A mostly helical surface that mixes greasy side chains with positively charged arginines poses a chemical problem: how can a binder cover the former without burying the latter unpaired? Here that surface belongs to a DUF2493 domain-containing protein from Hyphomicrobiales, and the binder is a nanobody. All structures, and all verdicts on whether binding rises, falls or holds, come from computation rather than measurement.

Target: MTKALICGGRNVGRTDPRVAGSQAGLELRKASAERMFVSKKMDELHQAKNFTLIIAGNEGGAERLGAQWGAANKVVVQLFERKKSSRESVIQRNTRMLDEAAPELVIAFGGGESTQALLVEANRRGVAVLEFALPKD

Starting nanobody: EVQLVESGGGLVQAGGSLRLSCVASGITISGDWLAWYRQPPGNERDWVATILDDELEYADSVKGRFTVSRDNAKNTLYLQMNSLEPEDTATYYCWDFDNFIWGQGTLVTVSS

Predicted starting complex, target first:
Amino acid sequence: MTKALICGGRNVGRTDPRVAGSQAGLELRKASAERMFVSKKMDELHQAKNFTLIIAGNEGGAERLGAQWGAANKVVVQLFERKKSSRESVIQRNTRMLDEAAPELVIAFGGGESTQALLVEANRRGVAVLEFALPKD
Amino acid sequence: EVQLVESGGGLVQAGGSLRLSCVASGITISGDWLAWYRQPPGNERDWVATILDDELEYADSVKGRFTVSRDNAKNTLYLQMNSLEPEDTATYYCWDFDNFIWGQGTLVTVSS
Repeated sequence: MTKALICGGRNVGRTDPRVAGSQAGLELRKASAERMFVSKKMDELHQAKNFTLIIAGNEGGAERLGAQWGAANKVVVQLFERKKSSRESVIQRNTRMLDEAAPELVIAFGGGESTQALLVEANRRGVAVLEFALPKD
Repeated sequence: EVQLVESGGGLVQAGGSLRLSCVASGITISGDWLAWYRQPPGNERDWVATILDDELEYADSVKGRFTVSRDNAKNTLYLQMNSLEPEDTATYYCWDFDNFIWGQGTLVTVSS
């Protein structure tokens, strides 16, 4: 029984609609591989850990895929959007996820500085962290 | 109940053609990010082709021989397979990237 927070890159599994021609096909191939990779890892971890809650921000990329995976697999999903009224930063929203949802595991797919900051803070709190690099091909 | 159901597989001689169908029920696949995969006997499931809106991409091994298409009115994904080779022998699956669901598969056997 595991509550898992999903985070990572905002471009994971996404194409850039401004890319055209043969490069659009390559973008589609790459994004498709990323989506399949996320799905496969989430399935494997769910089989091993029996997720009871998926926690995610509601931005694009890894967060969206985690939430979609949860819905498709009948796991309850708790979404954390940044609060507009308080002009909440990504870092503040991520801290709020750790505070309010109390995940037992943080799973990251790619990502940049804000993702790394979340992983560091989760680790400081004694929350288990799994980090996955995205496939190159 | 949400399902993807493949059909159209069978035994065909090298150089022949088949058209596979993947019919969705319980969901609407219009606008979904869809793909075909195949699993050769004793091997892992390999990517074949992907469709998103009007964008298509194919694995190098099938490029020029296979064509993926979609009929939204029939809630159906298709794979037209031409110039079949024995190496195309596999169970073919459709996949919906948005709903995270596989079909049951349809077996294609290409004899030499």

Numbering is sequential along each chain, not by an antibody scheme. Each candidate adds mutations to the template, the best design so far.

## Candidate 1

Problem: In the binder's CDR3 loop, Phe97 rests against the target's Ser32, Arg35 and Met36. Is F97Y a gain or a loss for binding?

Solution: A large predicted loss. No reliable bound arrangement emerges. Tyrosine adds only a hydroxyl, so the space may be too tight or lack a hydrogen-bond partner.

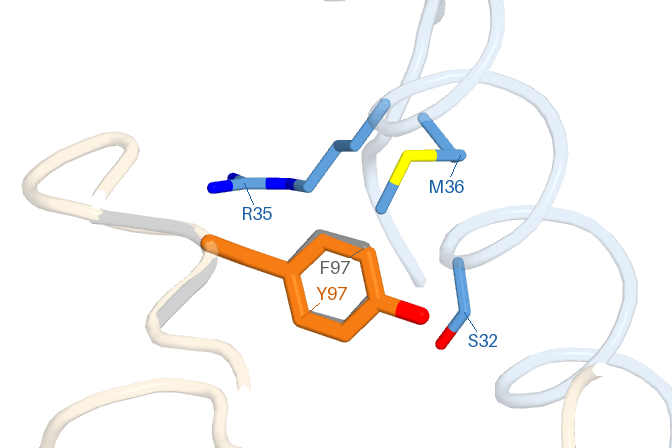
F97Y on the template's pose by target Ser32, Arg35 and Met36, with the old side chain gray, the new orange and the target blue. These views use one predicted model apiece and draw its polar contacts as dashes; some don't hold up in repeat predictions, and the text doesn't count them.

## Candidate 2

Problem: The binder's Phe100, also in CDR3, contacts target Ser39, Gln68, Trp69 and Ala72. Determine whether F100K retains, exceeds or falls short of the template's binding.

Solution: It is predicted to fall far short. The complex cannot be modelled with confidence, probably because a flexible, charged chain replaces a flat ring beside nonpolar Trp69 and Ala72.

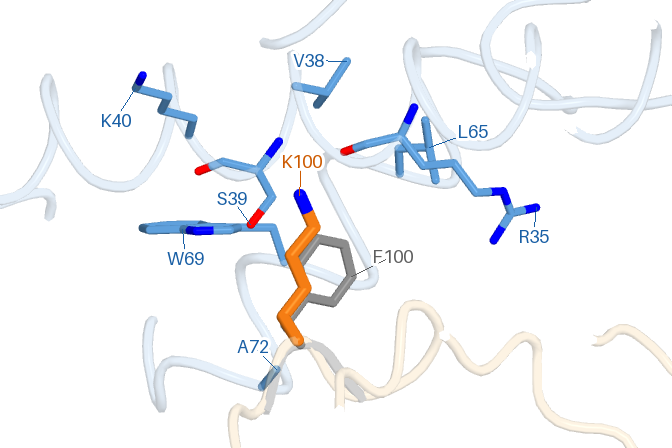
F100K on the template's pose, near target Arg35, Ser39, Leu65, Trp69 and Ala72.

## Candidate 3

Problem: State how F97H, replacing the binder's ring beside target Ser32, Arg35 and Met36, alters the interaction.

Solution: The predicted interaction is greatly diminished. Placement becomes uncertain. Histidine is smaller and more polar, and likely covers Met36 poorly.

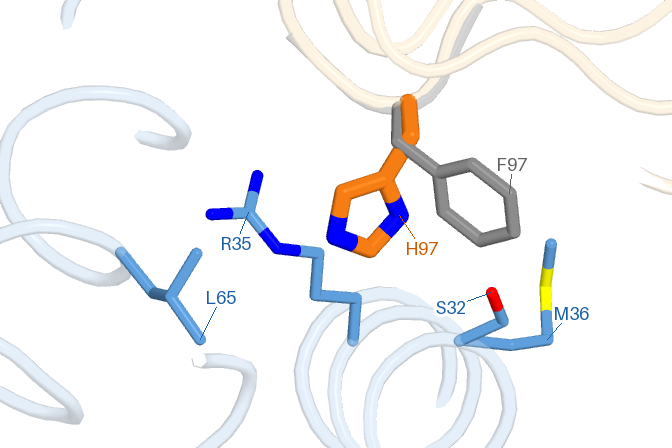
F97H on the template's pose, near target Ser32, Arg35, Met36 and Leu65.

## Candidate 4

Problem: The binder's Leu52, in CDR2, leans on target Leu28. Would L52I help or hurt?

Solution: Hurt, badly, by prediction. No dependable complex results. Isoleucine is just as greasy but branches nearer the backbone, suggesting that shape matters here.

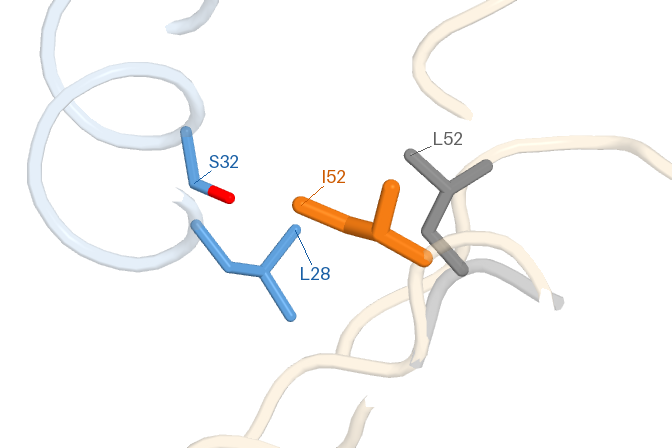
L52I on the template's pose, near target Leu28 and Ser32.

## Candidate 5

Problem: L52P changes the same binder contact with target Leu28. Do you expect a gain or a loss?

Solution: A large computed loss. The binder finds no convincing position. Proline has less reach and constrains the backbone, either of which could spoil the fit against Leu28.

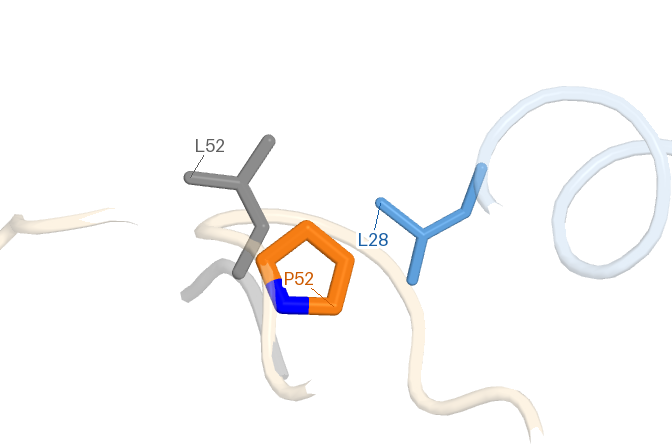
L52P on the template's pose, beside target Leu28.

## Candidate 6

Problem: The binder's Glu57, in CDR2, lies against target Gly25 and Arg29. Does E57L retain, exceed or fall short of the template's binding?

Solution: It falls far short in the prediction. The bound geometry is unreliable. Leucine removes a negative charge beside Arg29, and its added greasiness apparently cannot compensate.

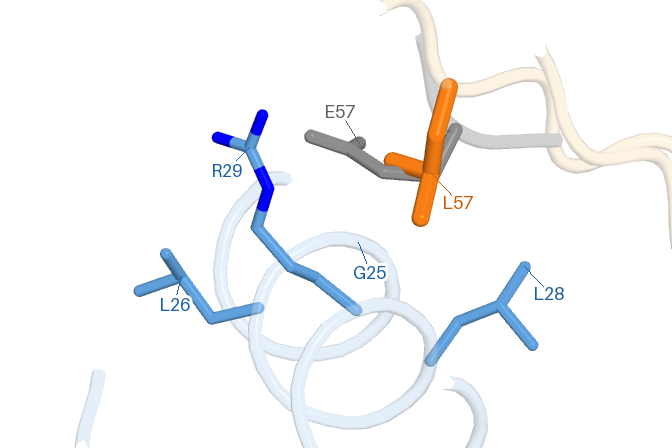
E57L near target Gly25, Leu26, Leu28 and Arg29.

## Candidate 7

Problem: The binder's Leu56 (CDR2) grazes target Gly25 and Leu28, while its Asp98 (CDR3) forms a salt bridge with target Arg35. State how L56F+D98E alters the interaction.

Solution: The predicted interaction is enhanced, and this candidate becomes the template. Phe56 only brushes Leu28, and Glu98 only brushes Arg35. The binder's Tyr58 gains a backbone hydrogen bond to Arg29, while its Glu57 loses packing against that arginine. A small repositioning may be responsible, but neither mutation can be credited alone.

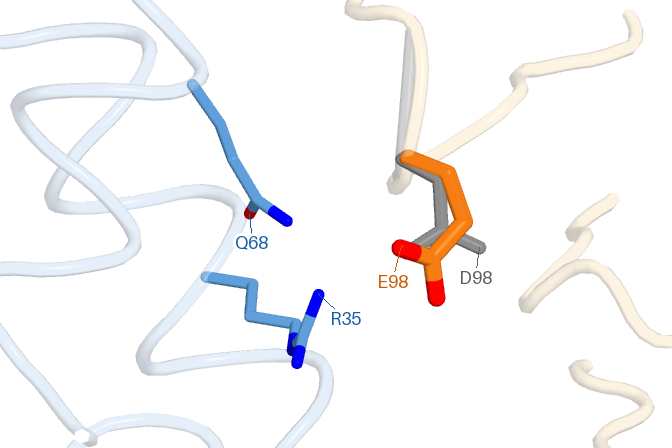
D98E, one of the two mutations, near target Arg35 and Gln68.

## Candidate 8

Problem: The binder's Glu98 makes only slight contact with target Arg35. Would E98H help or hurt?

Solution: It is expected to hurt greatly. No trustworthy complex appears. Both acids are tolerated here, so negative charge near Arg35 probably matters even without close contact.

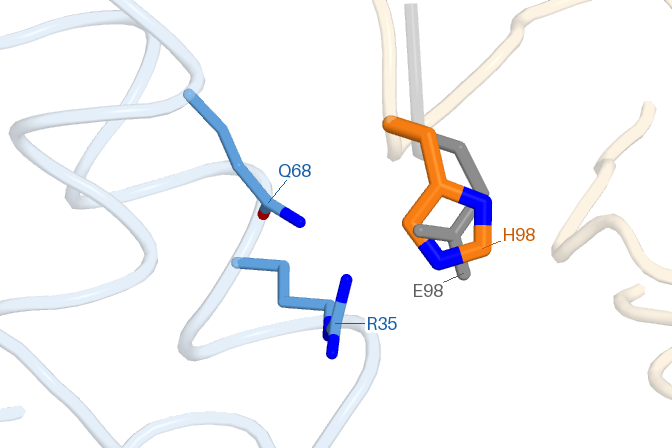
E98H on the template's pose, near target Arg35 and Gln68.

## Candidate 9

Problem: The binder's Trp33, in CDR1, contacts target Thr15, Leu28, Ala31 and Arg35 and hydrogen-bonds to Ser32. Its Glu57 touches Gly25 and Leu28 and forms a salt bridge with Arg29. Is W33D+E57H a gain or a loss?

Solution: A large modelled loss. The docking is uncertain. Putting a charge near Leu28 and removing Arg29's acidic partner are both plausible causes, and this pair cannot separate them.

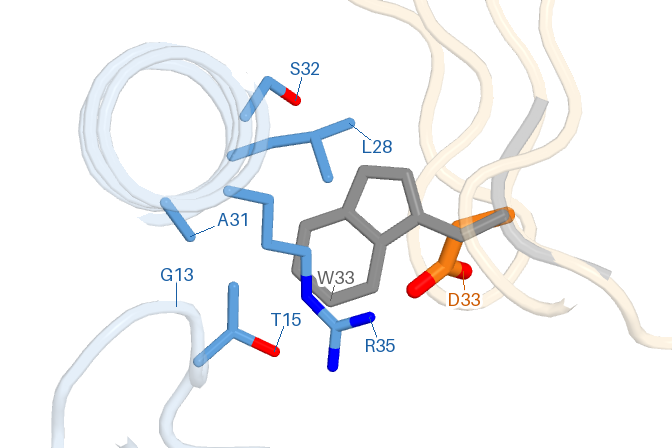
W33D, one of the two mutations, on the template's pose near target Thr15, Leu28, Ala31, Ser32 and Arg35.

## Candidate 10

Problem: The binder's Tyr58, in CDR2, makes a backbone hydrogen bond to target Arg29. Determine whether Y58L retains, exceeds or falls short of the template's binding.

Solution: It exceeds it in the prediction, and Y58L joins the template. Leu58 is only in marginal contact with Arg29. A backbone bond needs no particular side chain, but the contacts do not explain the improvement.

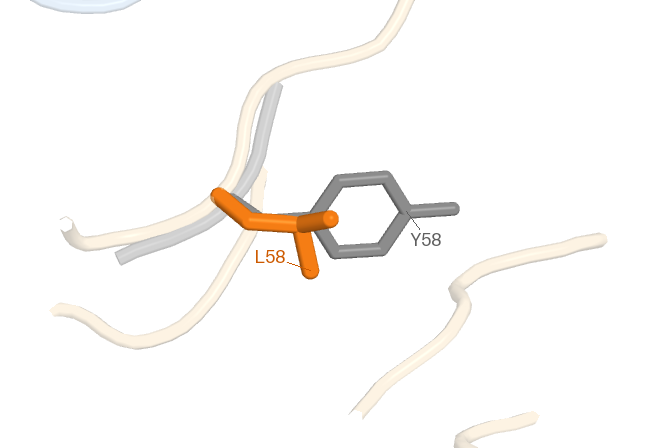
Y58L, with no target residue close enough to be drawn.

## Candidate 11

Problem: The binder's Phe97 still sits against target Ser32, Arg35 and Met36. State how F97W alters the interaction.

Solution: The computed interaction is sharply diminished. No credible binding mode is found. Together with tyrosine and histidine, tryptophan suggests a pocket suited to phenylalanine's size and lack of polar atoms.

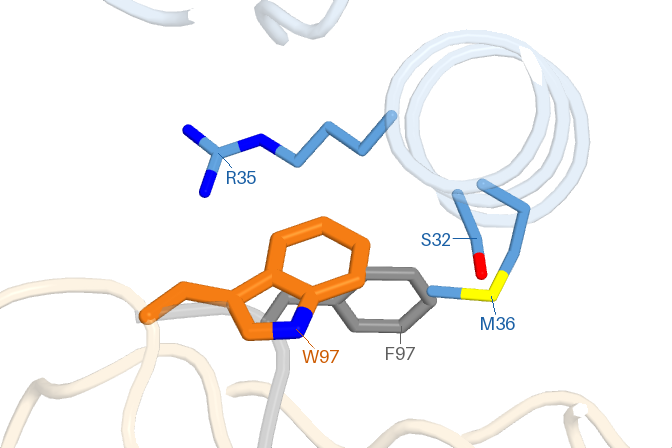
F97W near target Ser32, Arg35 and Met36.

## Candidate 12

Problem: The binder's Phe56 lightly touches target Gly25 and Leu28. Would F56I help or hurt?

Solution: Hurt, according to the prediction. Ile56 still grazes Leu28, and the binder's Thr50 gains packing against target Ser32. These contacts do not account for the decline; branching near the backbone might disturb CDR2.

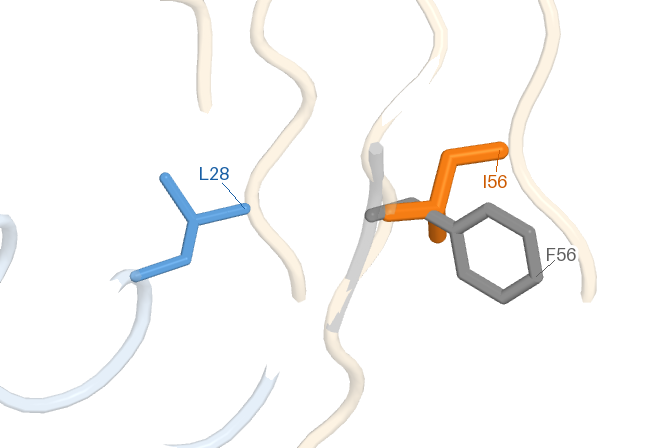
F56I beside target Leu28.

## Candidate 13

Problem: The binder's Thr50 and Leu52, in CDR2, both contact target Leu28, and Thr50 hydrogen-bonds to target Ser32. Is T50D+L52N a gain or a loss?

Solution: A large predicted loss. The binder cannot be placed reliably. Both replacements bring strongly polar groups to greasy Leu28, a likely mismatch, though their separate effects are unknown.

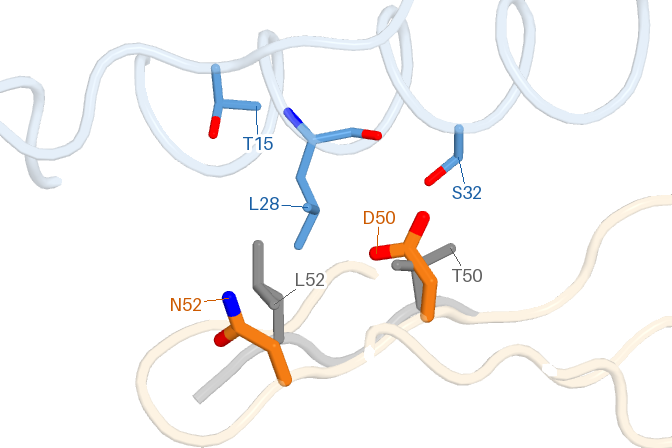
T50D+L52N on the template's pose, near target Thr15, Leu28 and Ser32.

## Candidate 14

Problem: L52F puts a ring where the binder's Leu52 meets target Leu28. Does it retain, exceed or fall short of the template's binding?

Solution: Predicted binding falls far short. Phe52 makes only glancing contact with Leu28, and the binder's Trp33 loses its hydrogen bond to target Ser32. The ring seems to fit poorly, again pointing to leucine's shape.

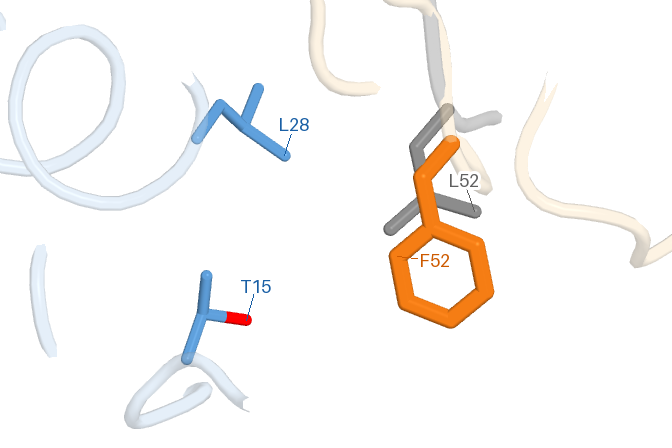
L52F near target Thr15 and Leu28.

## Candidate 15

Problem: The binder's Trp33 spans target Thr15, Leu28, Ala31 and Arg35 and hydrogen-bonds to Ser32. State how W33L alters the interaction.

Solution: The modelled interaction is enhanced, and W33L enters the template. Leu33 keeps only the Arg35 contact, but the binder's Trp47, Glu55 and Glu57 gain packing against target Ser32, Ala24 and Arg29, respectively. Removing the bulky ring may let these neighbors settle closer.

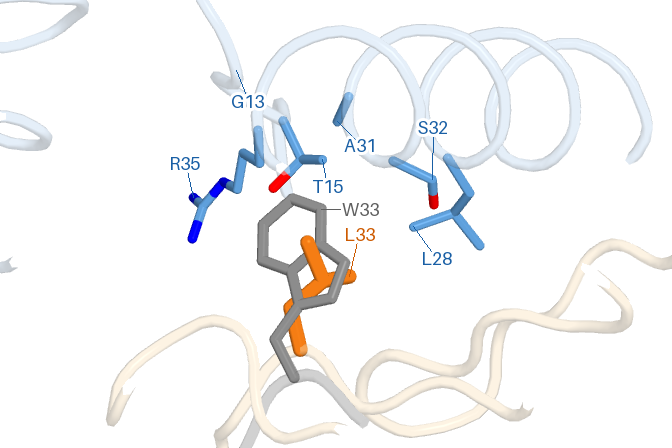
W33L near target Thr15, Leu28, Ala31, Ser32 and Arg35.

## Candidate 16

Problem: The binder's Phe100 lies against target Ser39, Gln68, Trp69 and Ala72. Would F100I help or hurt?

Solution: Hurt, severely, in the prediction. No well-defined complex emerges. Since nonpolar isoleucine fares poorly just as lysine does, this patch probably needs a broad, flat ring.

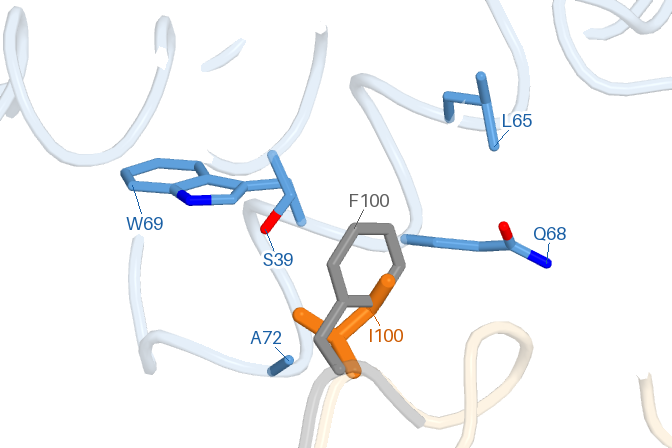
F100I near target Ser39, Leu65, Gln68, Trp69 and Ala72.

## What the target wants

The best design is candidate 15, carrying W33L+L56F+Y58L+D98E. It has a confidently modelled interface and is predicted to bind far better than the starting nanobody.

Final sequence: EVQLVESGGGLVQAGGSLRLSCVASGITISGDLLAWYRQPPGNERDWVATILDDEFELADSVKGRFTVSRDNAKNTLYLQMNSLEPEDTATYYCWDFENFIWGQGTLVTVSS

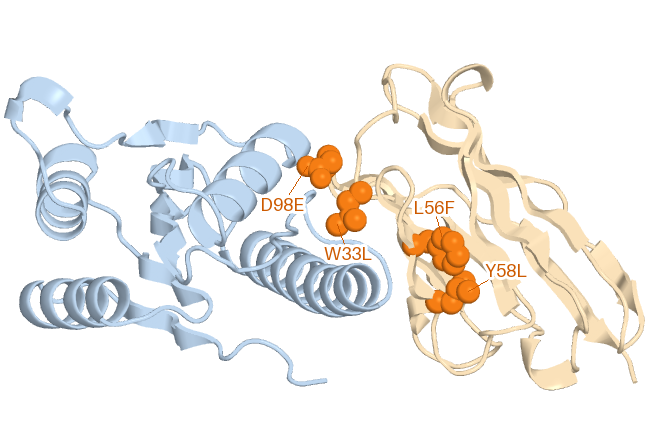
The final complex, with the target pale blue, the binder pale orange and side chains that differ from the start as orange spheres.

The predictions favor closely fitted nonpolar side chains: binder Phe97 against target Met36, Phe100 against Trp69 and Ala72, and Leu52 against Leu28. Binder Tyr37, Trp95 and Trp102 also surround Met36, and Trp47 meets Arg29 and Ser32, though none of these four is varied here.

They also favor acids facing the target's arginines. In the final model, binder Glu57 and Asp60 form salt bridges with Arg29, and Glu98 forms one with Arg35. Binder Thr50, Glu55 and the Leu58 backbone add hydrogen bonds to Ser32, the Gly21 backbone and Arg29, respectively.

Room for predicted improvement lies beside these anchors, with leucine preferred at binder positions 33 and 58, and phenylalanine over isoleucine at 56. The predictions argue against removing the acids at 57 and 98, bringing strongly polar groups to target Leu28, or reshaping binder residues 52, 97 and 100, even conservatively.